Interface edits to a nanobody against a bacterial peptidyl-prolyl cis-trans isomerase

The starting design was a 126-residue nanobody, modelled with all three CDR loops against a bacterial peptidyl-prolyl cis-trans isomerase. Every structure and effect on binding described here was computed rather than measured. Residues are numbered sequentially along each chain, not by an antibody scheme.

Target sequence: MKIFKVLSILSIGLLAVSTQAKNVVLHTNYGEIKIALEQEKAPISSQNFLQYSESGFYNGTIFHRVIDGFMVQAGGFEVDMKQKKANAPIHNEANNGLKNLRGTVAMARTSDPHSATSQFFINTVDNDFLNFSAETARGWGYAVFGNVIEGMDVVDKISQVDTGRSGFHRDVPKQEIIIQSVTVE

Starting design: QVQLVESGGGLVQAGGSLRLSCAASGRTGGILFMGWFRQAQGKEREFVATIAAFGFITYYTNSVKGRFTISRDDATNTVYLQMNSLKPEDTAIYYCAASKTTRRKLLRRVKSYVYWGQGTQVTVSS

Co-folded model of the target and the binder:
């Protein structure tokens, strides 16, 4: 089924254009962040991110955890730290060879390696301690599924905002940083 | 500026347990790891354990694996070291330390930690 469909499409050459990696633009009150997805190396995480993006799930969510010199995290909370109900978790793709380098986008998760849902983070420095080392609870690391291709200056601006405690949450921006909408290109 | 305050040291018999606490205060933004080093009389300060600020990634020196557990309470900005099955060789001043590095290879090095507590004495009698 799959192989003969691909061969039929390839006869015209238009298939190569239709398989181009997708870009996702986060429209924030701090500016735009354009992310190129790694759909070949991280197909599960990329499709998961696309589904949340296209459904409007990220609209009105905030960057709720910001740690200067490390990363900025978003995609799970609305204003006032209301957590959104996410879909079922996905398998961890951190063994895909992609490294947690500055500008890369990775799935946030709990201590269970296979618990990522909607939350993601953008590395603001090289974070090699997050990289895959073994298929164990300690070694799985965090799955990179894209990288910022435009708006890294916006990410850096977000990383430098004042933060504080909000209830039991730490490192919460004192000024709300809102993903107003998300477009897929 | 960050201040680190240790507590929970003391005298204990071999085979016993102690729990050390390290409370962090001040401008703790940018701290990525908090951990424990120890220094026995006449010896160099050595790595014991460290935990990531977000609580899931831990590293231990080999001599304490299976006996010591590092943990973090985000609500109180406190790191704990539960020390079980203590041996006389565990006798030392235990220092809490905080690091801004994300480099795995550097997390065992004293020089990679920029904030330090004053230390708490742990004495394990035979």
């Amino acid at each position: 089924m799959k192989i003969f469909k691909v061969l039929s499409i390839l006869s015209i050459g238009l298939l190569a254009v239709s398989t181009q990696a997708k870009n996702v633009v986060l429209h924030t009150n701090y500016g735009e962040i354009k992310i190129a997805l790694e759909q070949e190396k991280a197909p599960i995480s990329s499709q998961n991110f696309l589904q949340y993006s296209e459904s409007g799930f990220y609209n009105g969510t905030i960057f709720h955890r910001v740690i200067d010199g490390f990363m900025v995290q978003a995609g799970g909370f609305e204003v006032d730290m209301k957590q959104k109900k996410a879909n079922a978790p996905i398998h961890n793709e951190a063994n895909n060879g992609l490294k947690n380098l500055r500008g890369t986008v990775a799935m946030a998760r709990t201590s269970d390696p296979h618990s990522a849902t909607s939350q993601f983070f953008i590395n603001t420095v090289d974070n090699d301690f997050l990289n895959f080392s073994a298929e164990t609870a300690r070694g799985w690391g965090y799955a990179v599924f894209g990288n910022v291709i435009e708006g890294m200056d916006v990410v850096d601006k977000i990383s430098q905002v004042d933060t504080g405690r909000s209830g039991f949450h730490r490192d919460v921006p004192k000024q709300e940083i809102i993903i107003q909408s998300v477009t897929v290109e | 500026q960050v201040q680190l305050v240790e507590s929970g040291g003391g005298l204990v018999q071999a085979g016993g347990s102690l729990r050390l606490s390290c409370a962090a205060s001040g401008r703790t933004g940018g701290i990525l790891f908090m951990g424990w080093f120890r220094q026995a009389q006449g010896k160099e300060r050595e790595f014991v354990a460290t935990i990531a600020a977000f609580g899931f990634i831990t590293y231990y020196t080999n001599s304490v694996k299976g006996r010591f557990t590092i943990s973090r309470d985000d609500a109180t900005n406190t790191v704990y070291l539960q020390m079980n099955s203590l041996k006389p060789e565990d006798t030392a001043i235990y220092y809490c330390a905080a690091s801004k590095t994300t480099r795995r290879k550097l997390l065992r090095r004293v020089k990679s930690y920029v904030y330090w507590g004053q230390g708490t004495q742990v004495t394990v009698s035979s």

The binder's F33, F54, I57, T102 and R104 gathered around target F129, with T102 and R104 also hydrogen bonding to the stretch from D126 to N131. Binder L32 and F54 lay against target F70, F54 also met target R65 and L130, and binder F56 rested on target T110 and S111. The framework reached target R165, F168 and R170.

The first design combined F33M and A53I, and its predicted engagement of the target waned. Binder F33 had rested on target F129, while A53 had only grazed target R65. The variant could not be placed reliably, so the cost may have come from the lost ring, the added bulk or both. The starting design remained the running best.

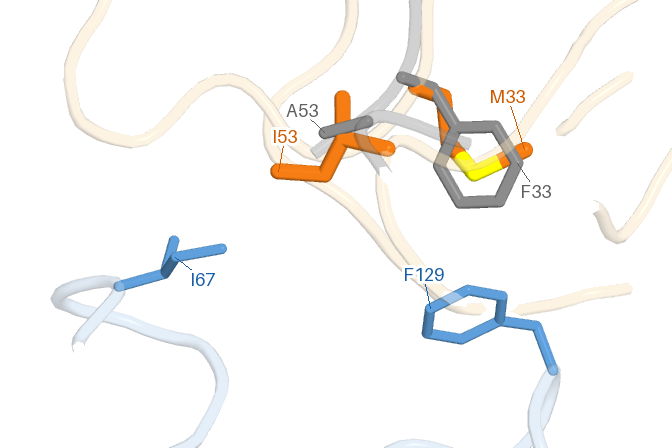
Binder edits F33M and A53I beside target I67 and F129, with old side chains gray, new ones orange and target residues blue. Each close-up shows one of several predicted models, with close polar atoms joined by dashes; the text goes by what most predictions agree on, which may be fewer bonds.

The design with L32Y and T58N was predicted to perform worse than the running best. Binder L32 had packed against target F70, and T58 had brushed target R138. No dependable pose emerged, though a larger, more polar tyrosine may have fitted poorly where leucine sat.

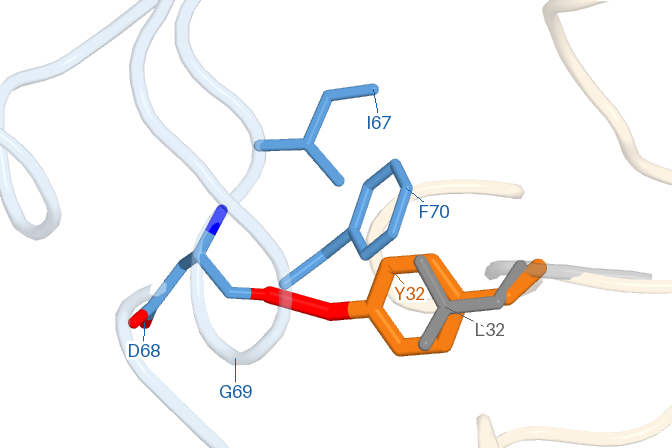
Binder edit L32Y near target I67, D68, G69 and F70.

With I57V and T58D, predicted affinity rose, and this design became the running best. Binder D58 packed against target R138 and formed a salt bridge with it, while the shorter V57 drew back from target F129. Binder F54 also left F129, and target R170 lost both its salt bridge to binder D74 and its unfavorable closeness to binder R72. The new charge pair was a plausible source of the gain, but the edits were not separated.

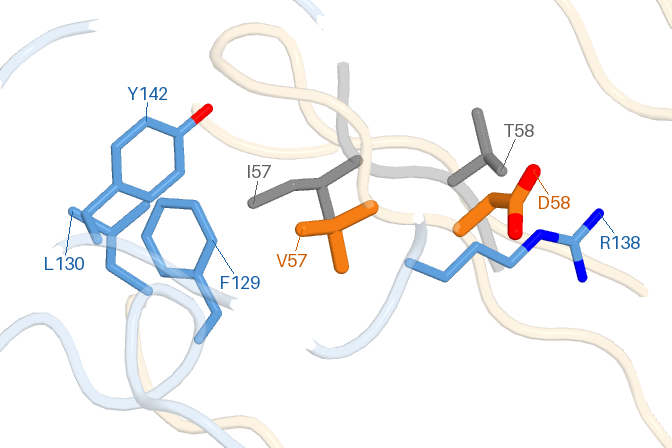
Binder edits I57V and T58D with target F129, L130, R138 and Y142.

Adding R104K and K111S gave a predicted hit comparable to the running best, and the pair was not kept. Binder K104 retained the backbone hydrogen bond to target D128 and packed against that residue, but lacked arginine's bonds to the backbone of target D128 and N131. Binder position 111 made no lasting contact either way.

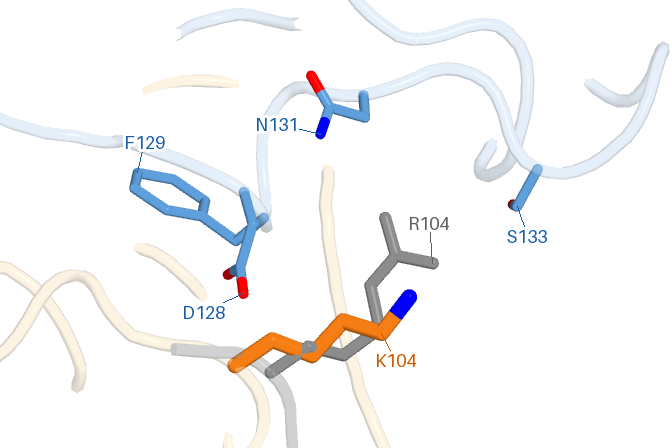
Binder edit R104K beside target D128, F129, N131 and S133.

Modelled engagement weakened with G30R and F54M. Binder R30 gained a salt bridge to target D68, whereas M54 kept target F70 but lost the ring's contact with R65. Binder R104 gained packing on target F129, and binder R72 again approached the like-charged target R170. That repulsion or the lost ring may have outweighed the new contacts.

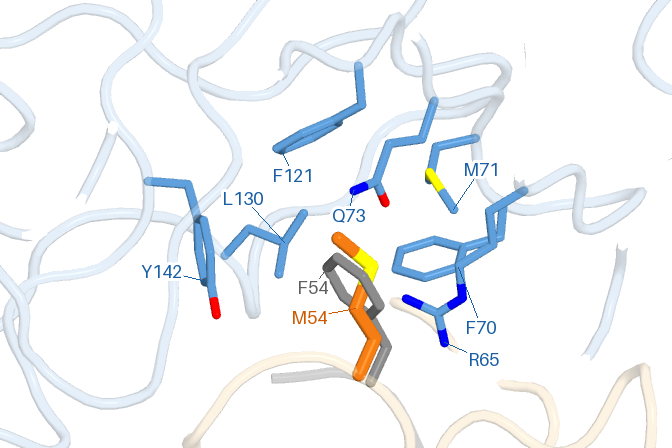
Binder edit F54M among target residues including R65, F70 and L130.

The D58Q and R104M design performed far worse than the running best in the prediction. Glutamine removed the charge that had paired with target R138, and methionine could not supply side-chain hydrogen bonds to the backbone of target D128 and N131. Either loss could have mattered, and there was no trustworthy pose to inspect.

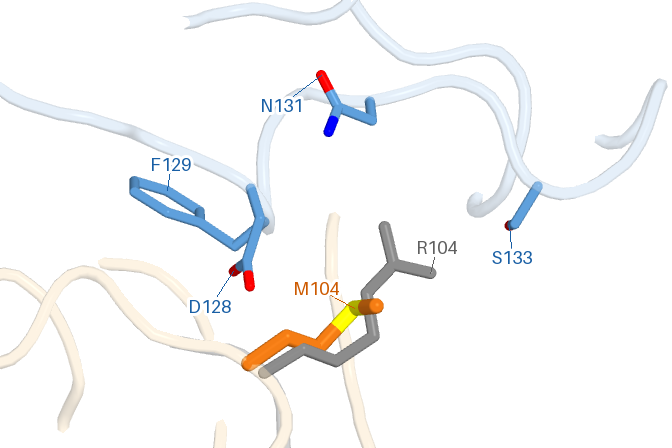
Binder edit R104M near target D128, F129, N131 and S133.

For A52W with G55V, computed affinity fell sharply. Binder A52 had lightly touched target F129, as G55 had target Y142. The variant found no convincing placement, and one or both larger side chains may have crowded the loop against these rings.

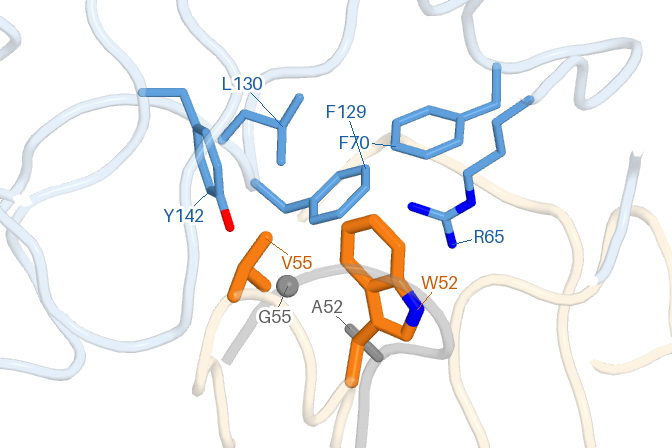
Binder edits A52W and G55V with target R65, F70, F129, L130 and Y142.

The binder with F33L and F56L was a much weaker predicted hit than the running best. Its phenylalanines had covered target F129 and the T110 and S111 patch, respectively. Leucine is also hydrophobic, which suggested that ring size or flatness mattered at one site or both, although the new contacts could not be established.

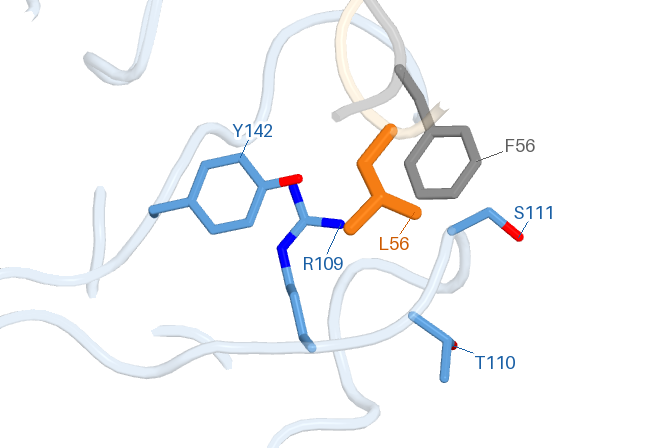
Binder edit F56L beside target R109, T110, S111 and Y142.

Predicted engagement dropped steeply with F54R and F56S. Binder F54 had lain against target R65 and F70, and F56 against target T110 and S111. The resulting pose was uncertain, but arginine would have brought a like charge toward R65, and serine offered little surface for packing.

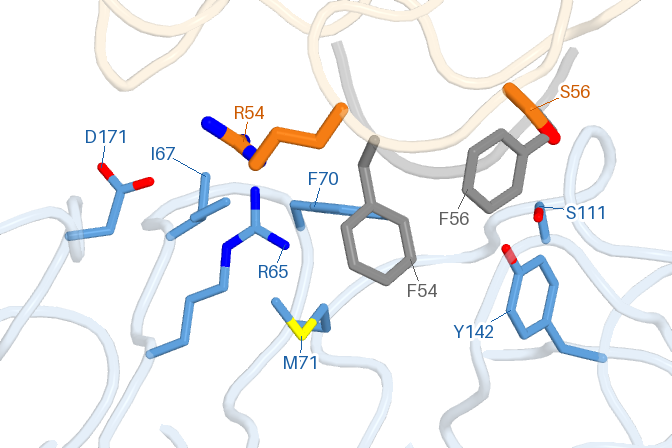
Binder edits F54R and F56S, laid onto the earlier design's pose, near target R65, F70, S111 and Y142.

The design carrying F33K and F56N was computed to fare far worse than the running best. Charged and polar side chains replaced the rings that had met target F129, T110 and S111. Lost nonpolar packing was a reasonable explanation, with no reliable structure to confirm it.

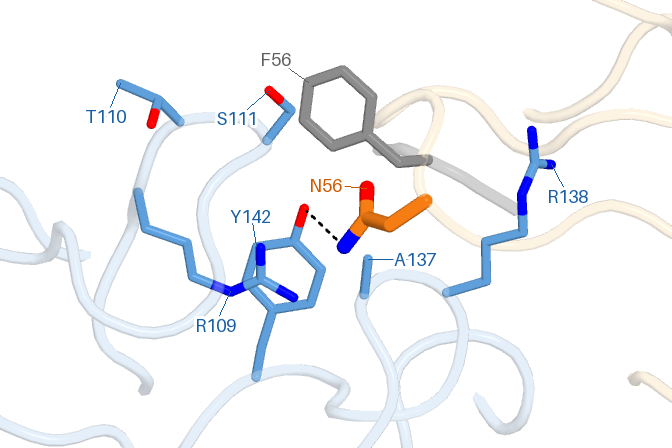
Binder edit F56N among target residues including T110, S111 and Y142.

With V57M and R104Y, expected affinity fell a long way. Binder V57 had only skimmed target F129, while R104 had hydrogen bonded to target D128 and N131. No clear binding arrangement emerged, leaving it open whether the longer methionine or the rigid, uncharged tyrosine was responsible.

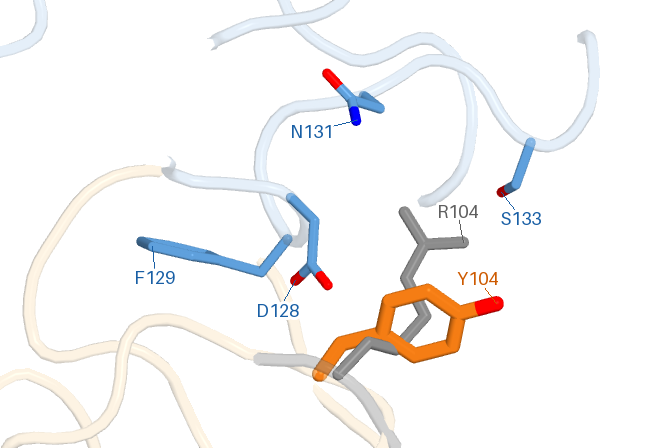
Binder edit R104Y with target D128, F129, N131 and S133.

The binder with G55A and R104K was a far stronger predicted hit and became the running best. The methyl group of binder A55 packed against target Y142, which glycine had hardly reached. Binder K104 gave up arginine's side-chain hydrogen bonds, kept its backbone bond to target D128, and lay along D128 and F129. Elsewhere, binder T102 gained target V125, and binder F54 lost target F70. Because R104K had made little difference alongside K111S, G55A seemed the likelier contributor, but neither was tested alone.

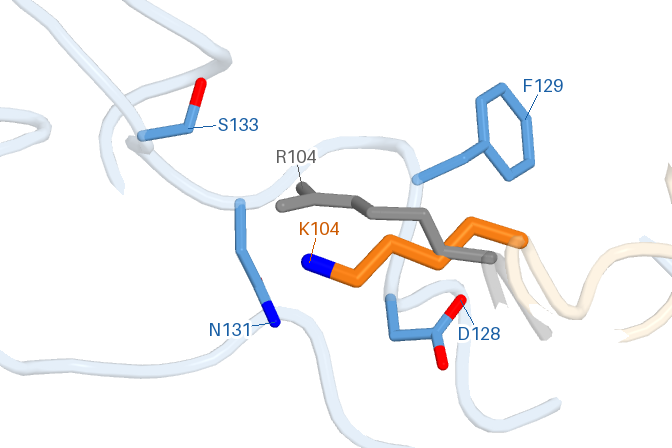
Binder edit R104K shown with target D128, F129, N131 and S133.

Predicted engagement persisted about unchanged with F54H and V114L, and neither edit was carried forward. Binder H54 preserved the packing on target R65 and I67, reached F70 and hydrogen bonded to R65. Binder position 114 had no stable contact before or after. A polar ring therefore appeared acceptable at position 54.

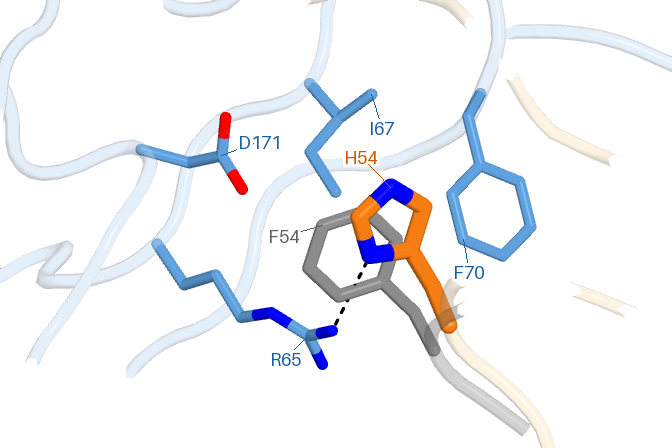
Binder edit F54H beside target R65, I67, F70 and D171.

The F33Y and T102N design was predicted to perform far below the running best. Binder F33 had packed on target F129, while T102 had fitted against target V125, N127 and F129 and bonded to the backbone of D126. The variant's pose was unresolved, but so large a loss from modest edits suggested a tight fit at one or both sites.

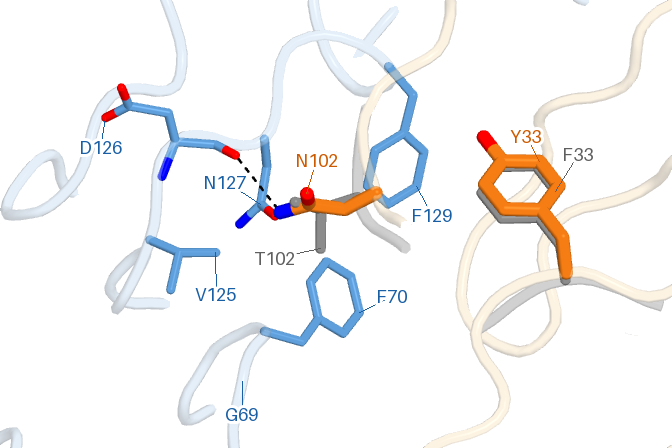
Binder edits F33Y and T102N near target F70, V125, D126, N127 and F129.

For F54I with K104V, modelled affinity fell markedly. Binder I54 traded packing on target R65 for a backbone hydrogen bond to it, and touched target I67 and F70. Binder V104 kept lysine's contacts, while T102 lost target V125. These small shifts did not readily explain the size of the drop, though losing a ring or the positive charge near target D128 may have contributed.

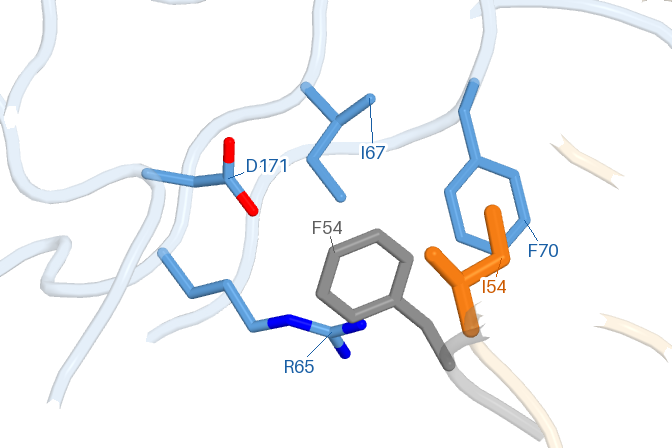
Binder edit F54I with target R65, I67, F70 and D171.

The binder with F56V and K104H was a far weaker predicted hit than the running best. Binder V56 held target S111 and the backbone bond to Y142 but exchanged T110 for R138. Binder H104 added a hydrogen bond to target D128 and lost F129, while binder F54 regained target F70. The new contacts apparently could not replace the packing on T110, F129 or both.

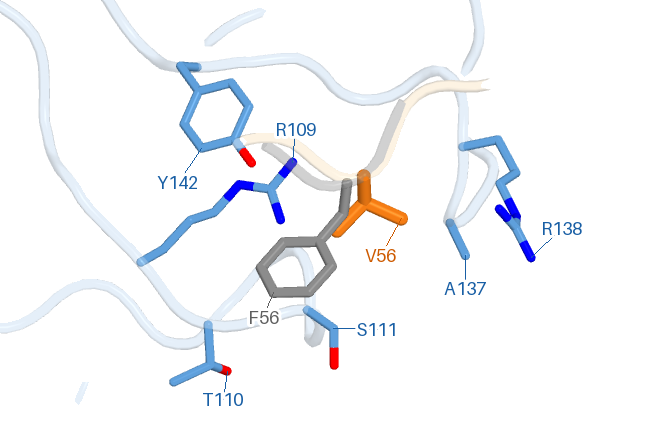
Binder edit F56V among target residues including T110, S111, R138 and Y142.

The best design overall carried G55A, I57V, T58D and R104K. It was predicted to bind far better than the start, and its interface was modelled with confidence.

Final design: QVQLVESGGGLVQAGGSLRLSCAASGRTGGILFMGWFRQAQGKEREFVATIAAFAFVDYYTNSVKGRFTISRDDATNTVYLQMNSLKPEDTAIYYCAASKTTRKKLLRRVKSYVYWGQGTQVTVSS

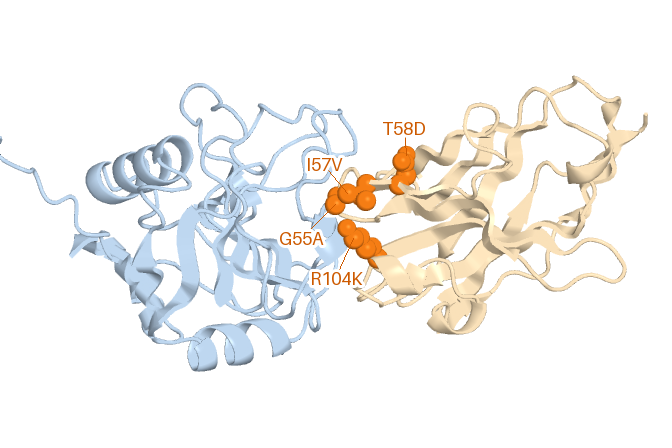
The whole final complex, with the target pale blue, the binder pale orange and side chains that differ from the start as orange spheres.

The predictions favored a binder that surrounded target F129 with F33, T102 and K104, with binder R103 forming a salt bridge to target D126 and binder L32 covering target F70. In CDR2, they favored a flat ring at 54, phenylalanine or histidine, against target R65 and I67, and a small alanine at 55 against target Y142. They also favored phenylalanine at 56 over target T110 and S111, and an acidic residue at 58 facing target R138. A long, positive side chain suited binder position 104.

Because the edits came in pairs, the cautions about single binder positions are inferences. The predictions argued against replacing F33 or F56, removing the ring at 54 or the charge at 58 or 104, altering L32 or T102, and placing bulky side chains at 52, 53 or 55.